# A helical minibinder against an ArsR family regulator

Picture a leucine on one strand of a protein, its greasy side chain and its backbone both within a partner's reach. It sits in our site on the target, an ArsR family transcriptional regulator. All the structures and binding outcomes here come from a model, and none is a measurement.

Here is the target: MERDGDAVTPLESRTRSRVLHLVSTDGPITAAELGRELDLTPAAVRRHLDALVEQGAITEHEPVGARRGRGRPARAYVVAAAGHRALETDYDALAVDVLRFLKEQVGSGAVSEFARERIAALEERYAARLAEAGDDPSARTEALVTALTEDGFAATARPVGAGGLTGVQLCQGHCPVQQVAAEFPAFCEAETDAFSRLLGVHVQRLATLAGGHHVCTTFIPTAELARKPRVGSGVDQETDHITEGFSS

And our starting minibinder, 89 residues long: SDEEKFERFLQNKIMAFYVYLELGEEVGGNKDFEKRIDKARKSIDRAQSEEEVYDIISKLLKELIEETDSEKLKEAFKKALEKVTKFFQ

Backbone model:
Amino acid sequence: MERDGDAVTPLESRTRSRVLHLVSTDGPITAAELGRELDLTPAAVRRHLDALVEQGAITEHEPVGARRGRGRPARAYVVAAAGHRALETDYDALAVDVLRFLKEQVGSGAVSEFARERIAALEERYAARLAEAGDDPSARTEALVTALTEDGFAATARPVGAGGLTGVQLCQGHCPVQQVAAEFPAFCEAETDAFSRLLGVHVQRLATLAGGHHVCTTFIPTAELARKPRVGSGVDQETDHITEGFSS
Amino acid sequence: SDEEKFERFLQNKIMAFYVYLELGEEVGGNKDFEKRIDKARKSIDRAQSEEEVYDIISKLLKELIEETDSEKLKEAFKKALEKVTKFFQ
Repeated sequence: MERDGDAVTPLESRTRSRVLHLVSTDGPITAAELGRELDLTPAAVRRHLDALVEQGAITEHEPVGARRGRGRPARAYVVAAAGHRALETDYDALAVDVLRFLKEQVGSGAVSEFARERIAALEERYAARLAEAGDDPSARTEALVTALTEDGFAATARPVGAGGLTGVQLCQGHCPVQQVAAEFPAFCEAETDAFSRLLGVHVQRLATLAGGHHVCTTFIPTAELARKPRVGSGVDQETDHITEGFSS
Repeated sequence: SDEEKFERFLQNKIMAFYVYLELGEEVGGNKDFEKRIDKARKSIDRAQSEEEVYDIISKLLKELIEETDSEKLKEAFKKALEKVTKFFQ
């Protein structure tokens, strides 16, 4: 478990990460066992364990068949929910490091191209799903929600609107690449563009997890509104056909 | 509340979308203005605050007012700017 180079005490930070790693691999594990593995005193190990407990990364665990002396129970530790989530985000941080390196060595255009290529593969899979749903805009939106949820975005959709201008809000409660998207906006931009192509309308991104909000949400205008090309001024009337007799 | 602020922020972006839709009607056929409007709409995607949304929209409209030779378009852009300013105030 590497922190973002919080170098207040580099040795202390490294040791705390080693403790968490051992708890994840060898838990339930006691301070005494950790002390032997790390060549540290039990008191030094307990200080790190207390900090990790306070952070929610580990929690105390009652060992099976443990004997308890008077007033001093044997304590073992396992990784807690926050520790599991922190371990999962290690790959996100590595991905950010790789993309920063790519940007520095090749340029920001390379990162944008990679984002578009990665999203294009997802778009291709989703296009097949939407094609199976047919031409009905509501059915296509539901297919998109299902596909996003299967990919881990925790997607939902709901109707919204007022004053005759209506649409659907597509919500994504989770983003598997949130740290990447936060540093490299090209990923959310490519995703938004893909949604527009998949749905055949211009969509409006309203909020992103990458931007610090609690949900990603995209506004999808009502299909009738989106089908008024360039829009809504009466251009969809066929009354001018006579004046267009010369058009091919 | 934080929920009320968030919903207002979303409403601001939806309002911006409809403003761009109306502007697209007014400038139909002018490829330069259509591209400018589309770029601003995409910039709204990245906006993180009400102030940022307002700044993007108002800047676009002020620029189009200055750049158009059409009095009809200029008046439409001025009316849109007035509407946007009222909405954010």

That leucine is the target's Leu206. The binder's first helix lies across it and nearby Phe219, while the second meets the target's Gln204 and Glu189. We compare each binder mutant with the parent sequence, meaning the best design so far.

## The rim of the interface

So here's the deal with asparagine in place of Ser1: predicted binding is about the same. Neither residue holds a contact with the target from this tip of the chain, and serine stays.

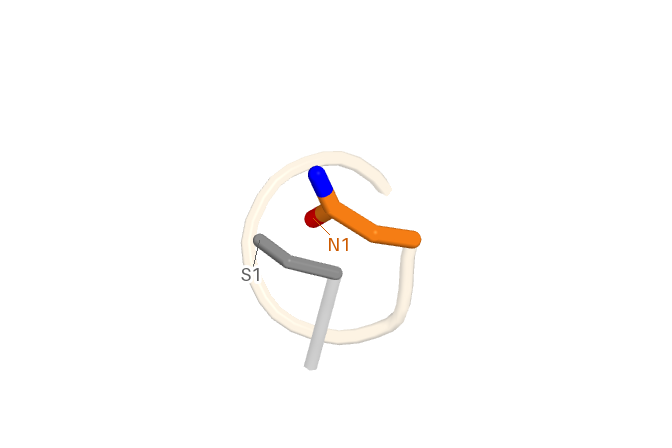
Asparagine (orange) in place of Ser1 (gray), with no target residue, otherwise blue, near enough to draw. The close-ups each come from a single predicted structure, whose polar contacts are dashed; the text follows the consensus of the predictions, so the two can differ.

With methionine in place of Glu7, the binder's modelled hold is essentially unchanged. This first-helix glutamate only grazes the target's Arg158, and methionine finds no lasting partner, so little seems lost. We keep glutamate.

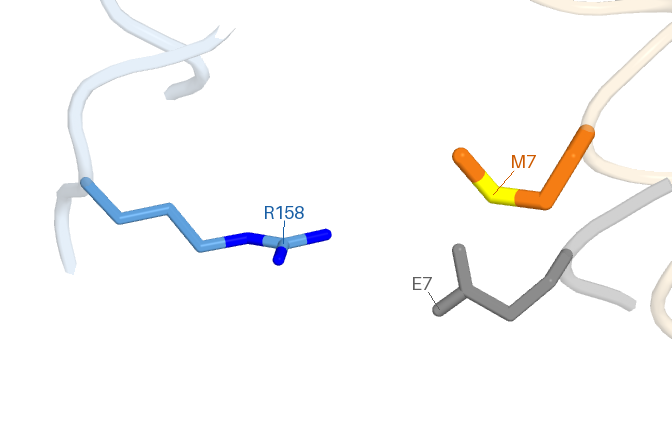
Methionine in place of Glu7, beside target Arg158.

Applied to the parent sequence, arginine in place of Lys42 is predicted to be neutral. It turns a glancing second-helix contact with the target's Asp193 into a salt bridge. Such charge pairs compete with water, which may explain the lack of gain. Lysine remains.

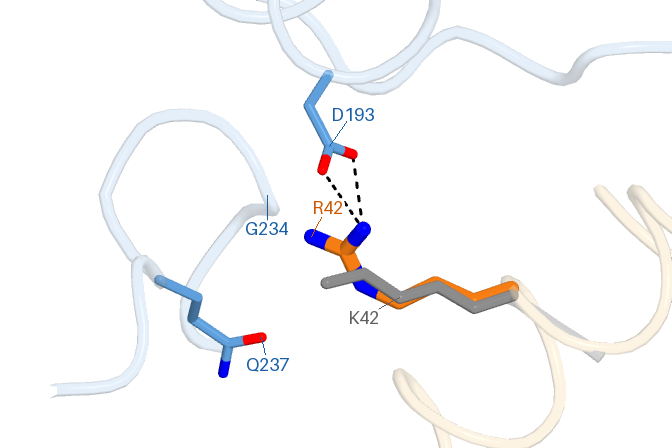
Arginine in place of Lys42, with target Asp193, Gly234 and Gln237.

## Along the target's strands

According to the structural model, glutamate in place of Leu21 leaves binding much as it was. Leucine rests against the target's Leu225, whereas glutamate just brushes its His202. That first-helix hydrophobic contact seems dispensable here, though the leucine stays.

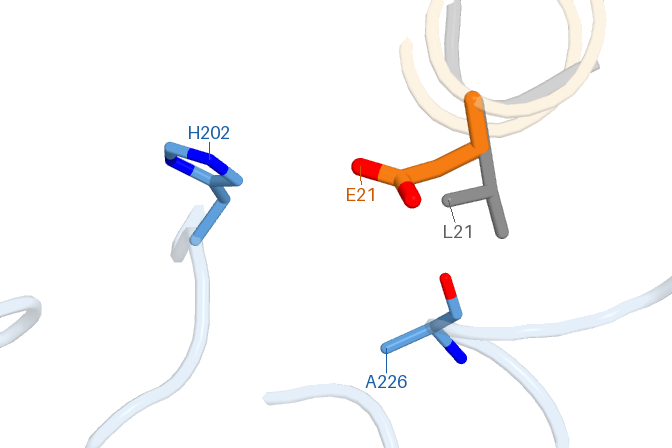
Glutamate in place of Leu21, near target His202 and Ala226.

Here's the story with valine in place of Phe17, one turn back: it is expected to bind about equally well. The ring touches the target's Gln204, Phe219 and Pro221, and valine keeps the first two. The binder's Arg41 also gains a backbone hydrogen bond to Gln204, perhaps compensating.

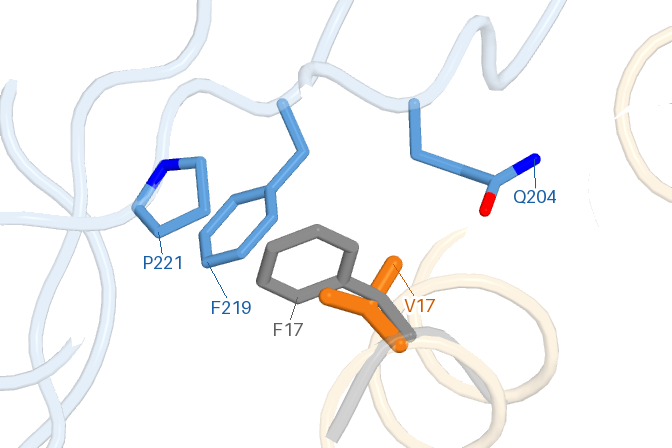
Valine in place of Phe17, with target Gln204, Phe219 and Pro221.

With histidine in place of Phe17, the computed hold is again about the same. Histidine gives up the target's Phe219 and Pro221, keeps Gln204, and leans on His202 while hydrogen-bonding to its backbone. We retain phenylalanine, but there seem to be several ways to fill this spot.

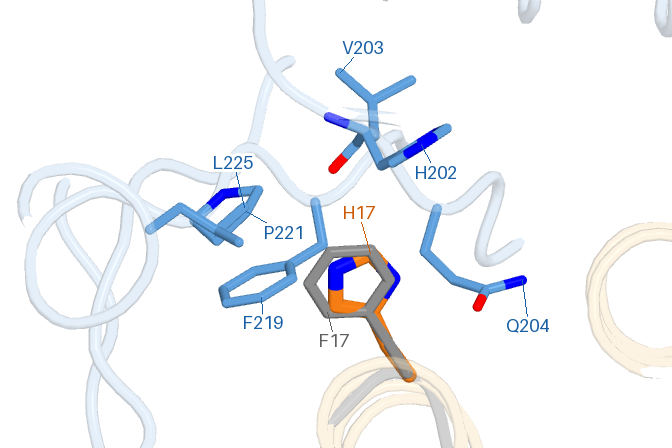
Histidine in place of Phe17, among target His202, Gln204, Phe219 and Pro221.

On the second helix, methionine in place of Arg41 is neutral for predicted binding. A hydrogen bond to the target's Val203 backbone gives way to packing against its Gln204. The binder shifts, gaining and losing other contacts, and the trades plausibly cancel. The parent sequence stands.

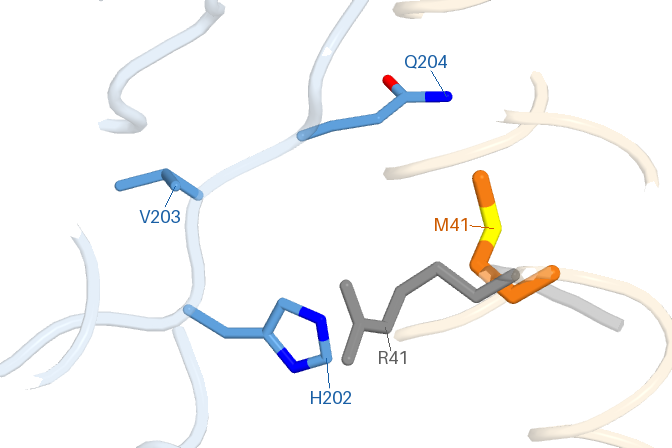
Methionine in place of Arg41, beside target His202, Val203 and Gln204.

According to the model, aspartate in place of Lys13 sharply decreases binding. From the first helix, lysine lays its long side chain against the target's Leu206 and donates a hydrogen bond to that residue's backbone. Short, negative aspartate is unsuited to either job, which probably explains the loss. The mutant cannot be placed reliably on the target, so its contacts are unknown. We keep lysine.

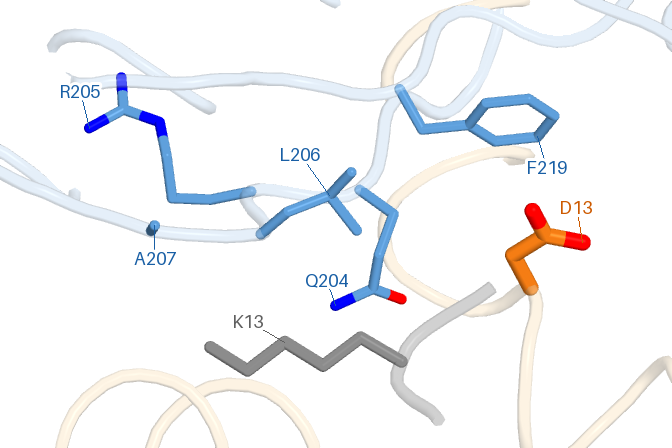
Aspartate in place of Lys13, overlaid on the parent's pose beside target Gln204, Arg205 and Leu206.

So here's the deal with leucine in place of Ile44: it is predicted to bind better. On the second helix, isoleucine scarcely reaches the target's Gln204, while leucine settles against it. The two are the same size, but leucine branches farther from the backbone, which may suit this gap. This mutant becomes the parent sequence.

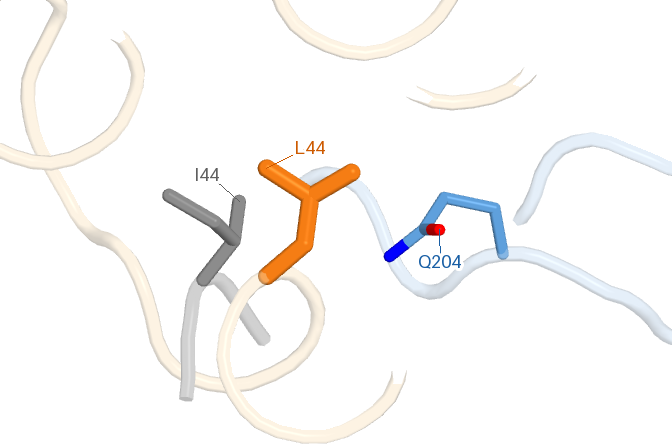
Leucine in place of Ile44, beside target Gln204.

With methionine in place of the new Leu44, the modelled hold hardly changes. Both lie against the target's Gln204, suggesting that either nonpolar shape can reach it. Leucine carries forward.

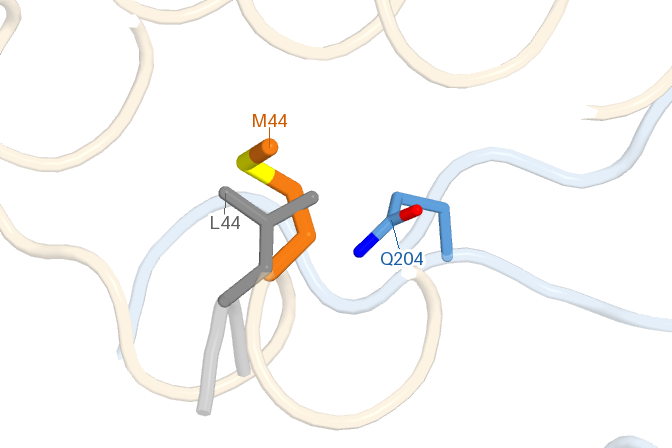
Methionine in place of Leu44, beside target Gln204.

## The histidine loop and its surroundings

Applied to the parent sequence, proline in place of Phe6 disfavors predicted binding. The ring nestles against the target's Ala207 and its loop residues His213, His214 and Val215. Proline keeps none of this, and a salt bridge that binder Glu7 now makes to target Arg158 goes too. Proline may also distort the first helix, so we cannot blame the missing ring alone. Phenylalanine stays.

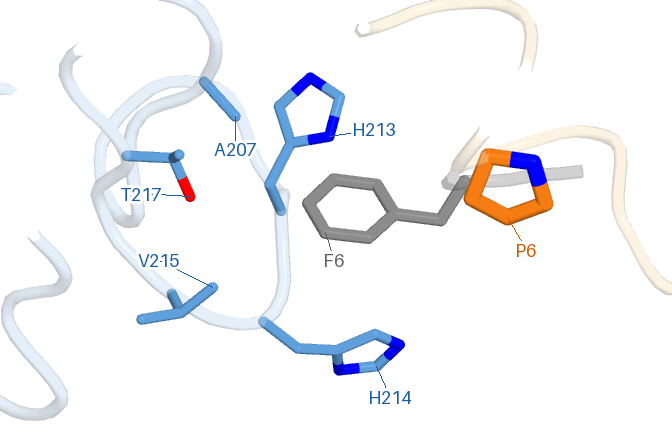
Proline in place of Phe6, with target Ala207, His213, His214 and Val215.

The model says that phenylalanine in place of Leu10 decreases binding. Leucine touches the target's Leu206, and the ring adds Ala207 and Thr217. But look at the neighbors: binder Phe6 loses target Ala207 and Val215, and binder Phe9 loses target His213. The extra bulk apparently displaces them, so we keep leucine.

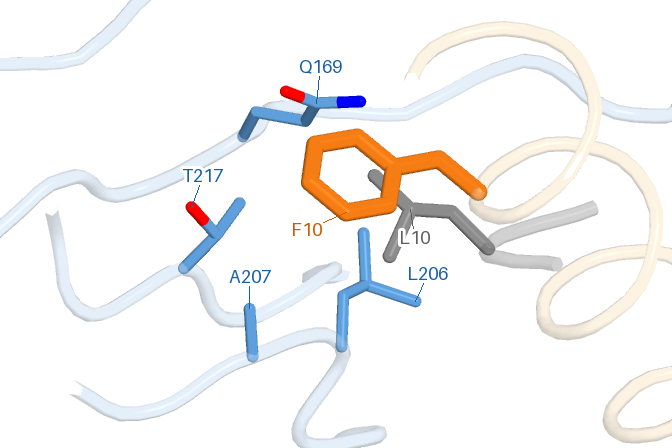
Phenylalanine in place of Leu10, with target Leu206, Ala207 and Thr217.

## The flanks and outer surface

Here's how it goes with aspartate in place of Glu3 together with glutamate in place of Arg46: predicted binding is worse. The first substitution removes a faint contact with the target's His214. The second replaces a salt bridge to its Glu189 with two negative charges side by side. Repulsion is the likelier cause, although neither substitution is tested alone. Both are dropped.

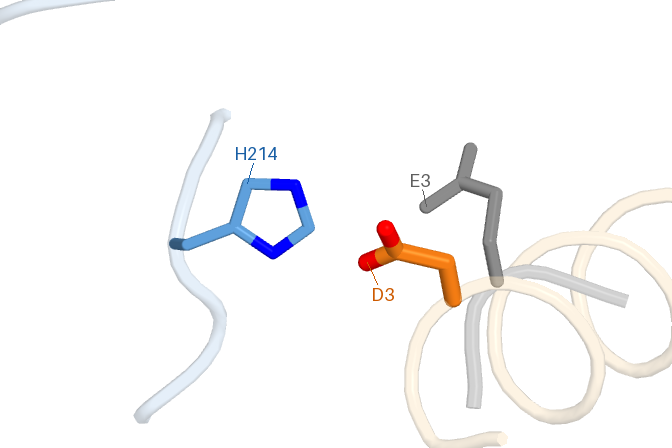
Aspartate in place of Glu3, near target His214.

With leucine in place of Gly24, the computed hold is stronger. Glycine has no stable contact, leucine only skims the target's His202, and binder Arg41 loses its packing on that histidine, so the contacts explain little. Leucine may steady the first helix, since it favors helices more than glycine does. It joins the parent sequence.

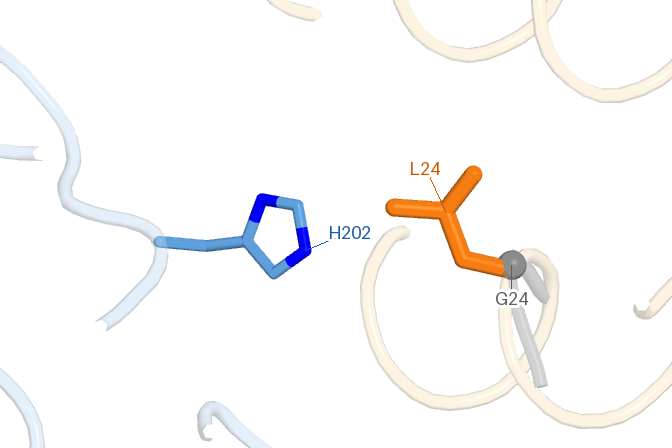
Leucine in place of Gly24, near target His202.

In that parent sequence, serine in place of Asp2 is predicted to be neutral. Neither engages the target steadily from the start of the first helix. Elsewhere, binder Leu10 gains target Thr217 while binder Glu25 loses target Leu225, perhaps an even exchange. Aspartate stays.

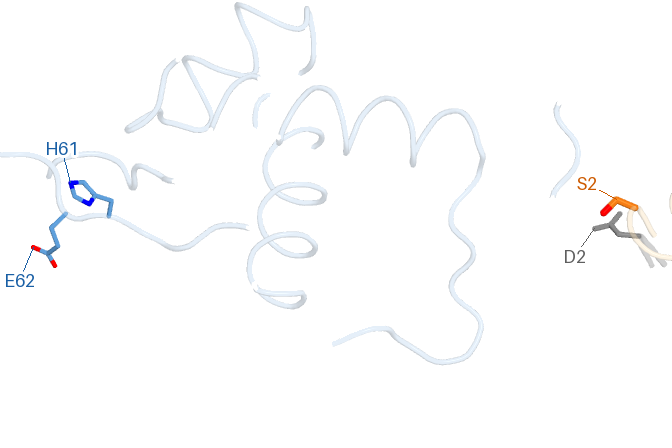
Serine in place of Asp2, with target His61 and Glu62.

According to the model, lysine in place of Glu75 leaves binding essentially unaffected. Both sit off the interface on the fourth helix, and a new contact between binder Tyr18 and target Ala223 brings no evident benefit. We keep glutamate.

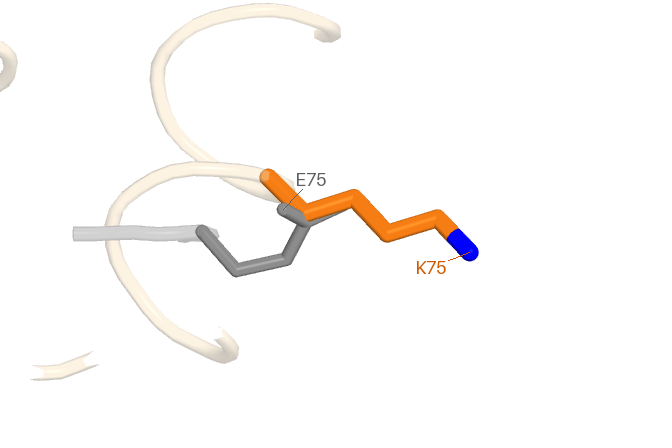
Lysine in place of Glu75, with no target residue close enough to show.

So here's the deal with methionine in place of Leu23 plus lysine in place of Arg41: the mutant is predicted to bind better. Position 23, on the first helix, has no lasting target contact either way. Lysine preserves arginine's hydrogen bond to the target's Val203 backbone and adds packing on Gln204, whereas methionine at 41 offered only the packing. Doing both could help, but we cannot separate the two substitutions. Both carry forward.

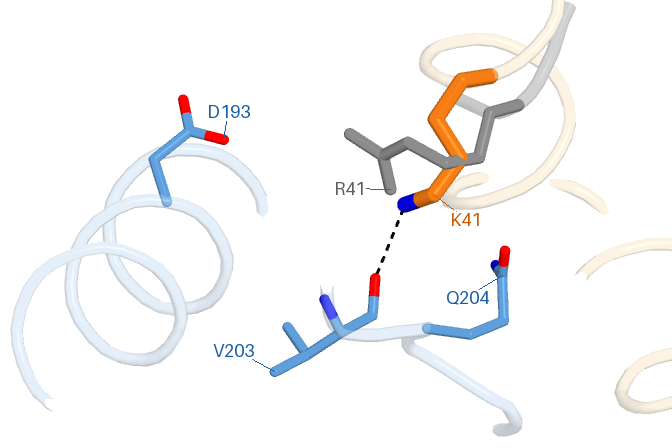
Lysine in place of Arg41, with target Asp193, Val203 and Gln204.

## The whole interface

That mutant is our best design, with predicted binding far better than at the start. It carries Met23, Leu24, Lys41 and Leu44.

Here is its sequence: SDEEKFERFLQNKIMAFYVYLEMLEEVGGNKDFEKRIDKAKKSLDRAQSEEEVYDIISKLLKELIEETDSEKLKEAFKKALEKVTKFFQ

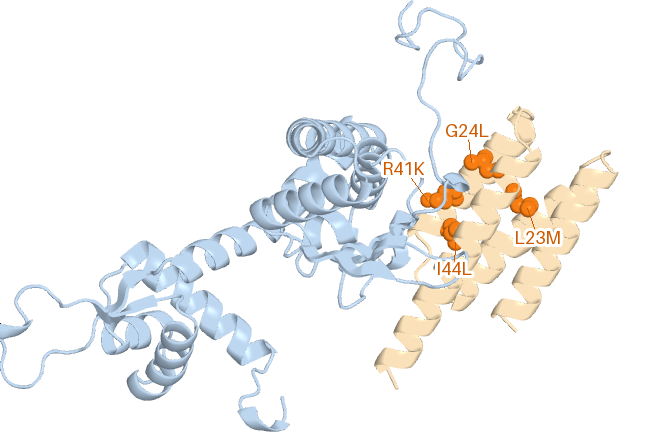
The final complex, with the target pale blue, the binder pale orange and the substituted side chains as orange spheres.

So what does this target want? On the binder's first helix, the predictions favor an aromatic ring at 6 against the histidine loop, a moderately sized hydrophobic residue at 10, and a long hydrogen-bond donor at 13 reaching the target's Leu206 backbone. Binder Phe9, Ile14 and Tyr18 extend that face, though none is tested by substitution. Positions 17 and 21 tolerate the changes tried, and leucine is preferred to glycine at 24.

On the second helix, the predictions favor leucine or methionine at 44 against the target's Gln204, which binder Asp45 also hydrogen-bonds. Less certainly, because the substitutions come in pairs, they favor lysine at 41 and a positive charge at 46 facing target Glu189. They argue against aspartate at 13, proline at 6, probably an acid at 46, and a bulky ring at 10 that gains contacts at its neighbors' expense.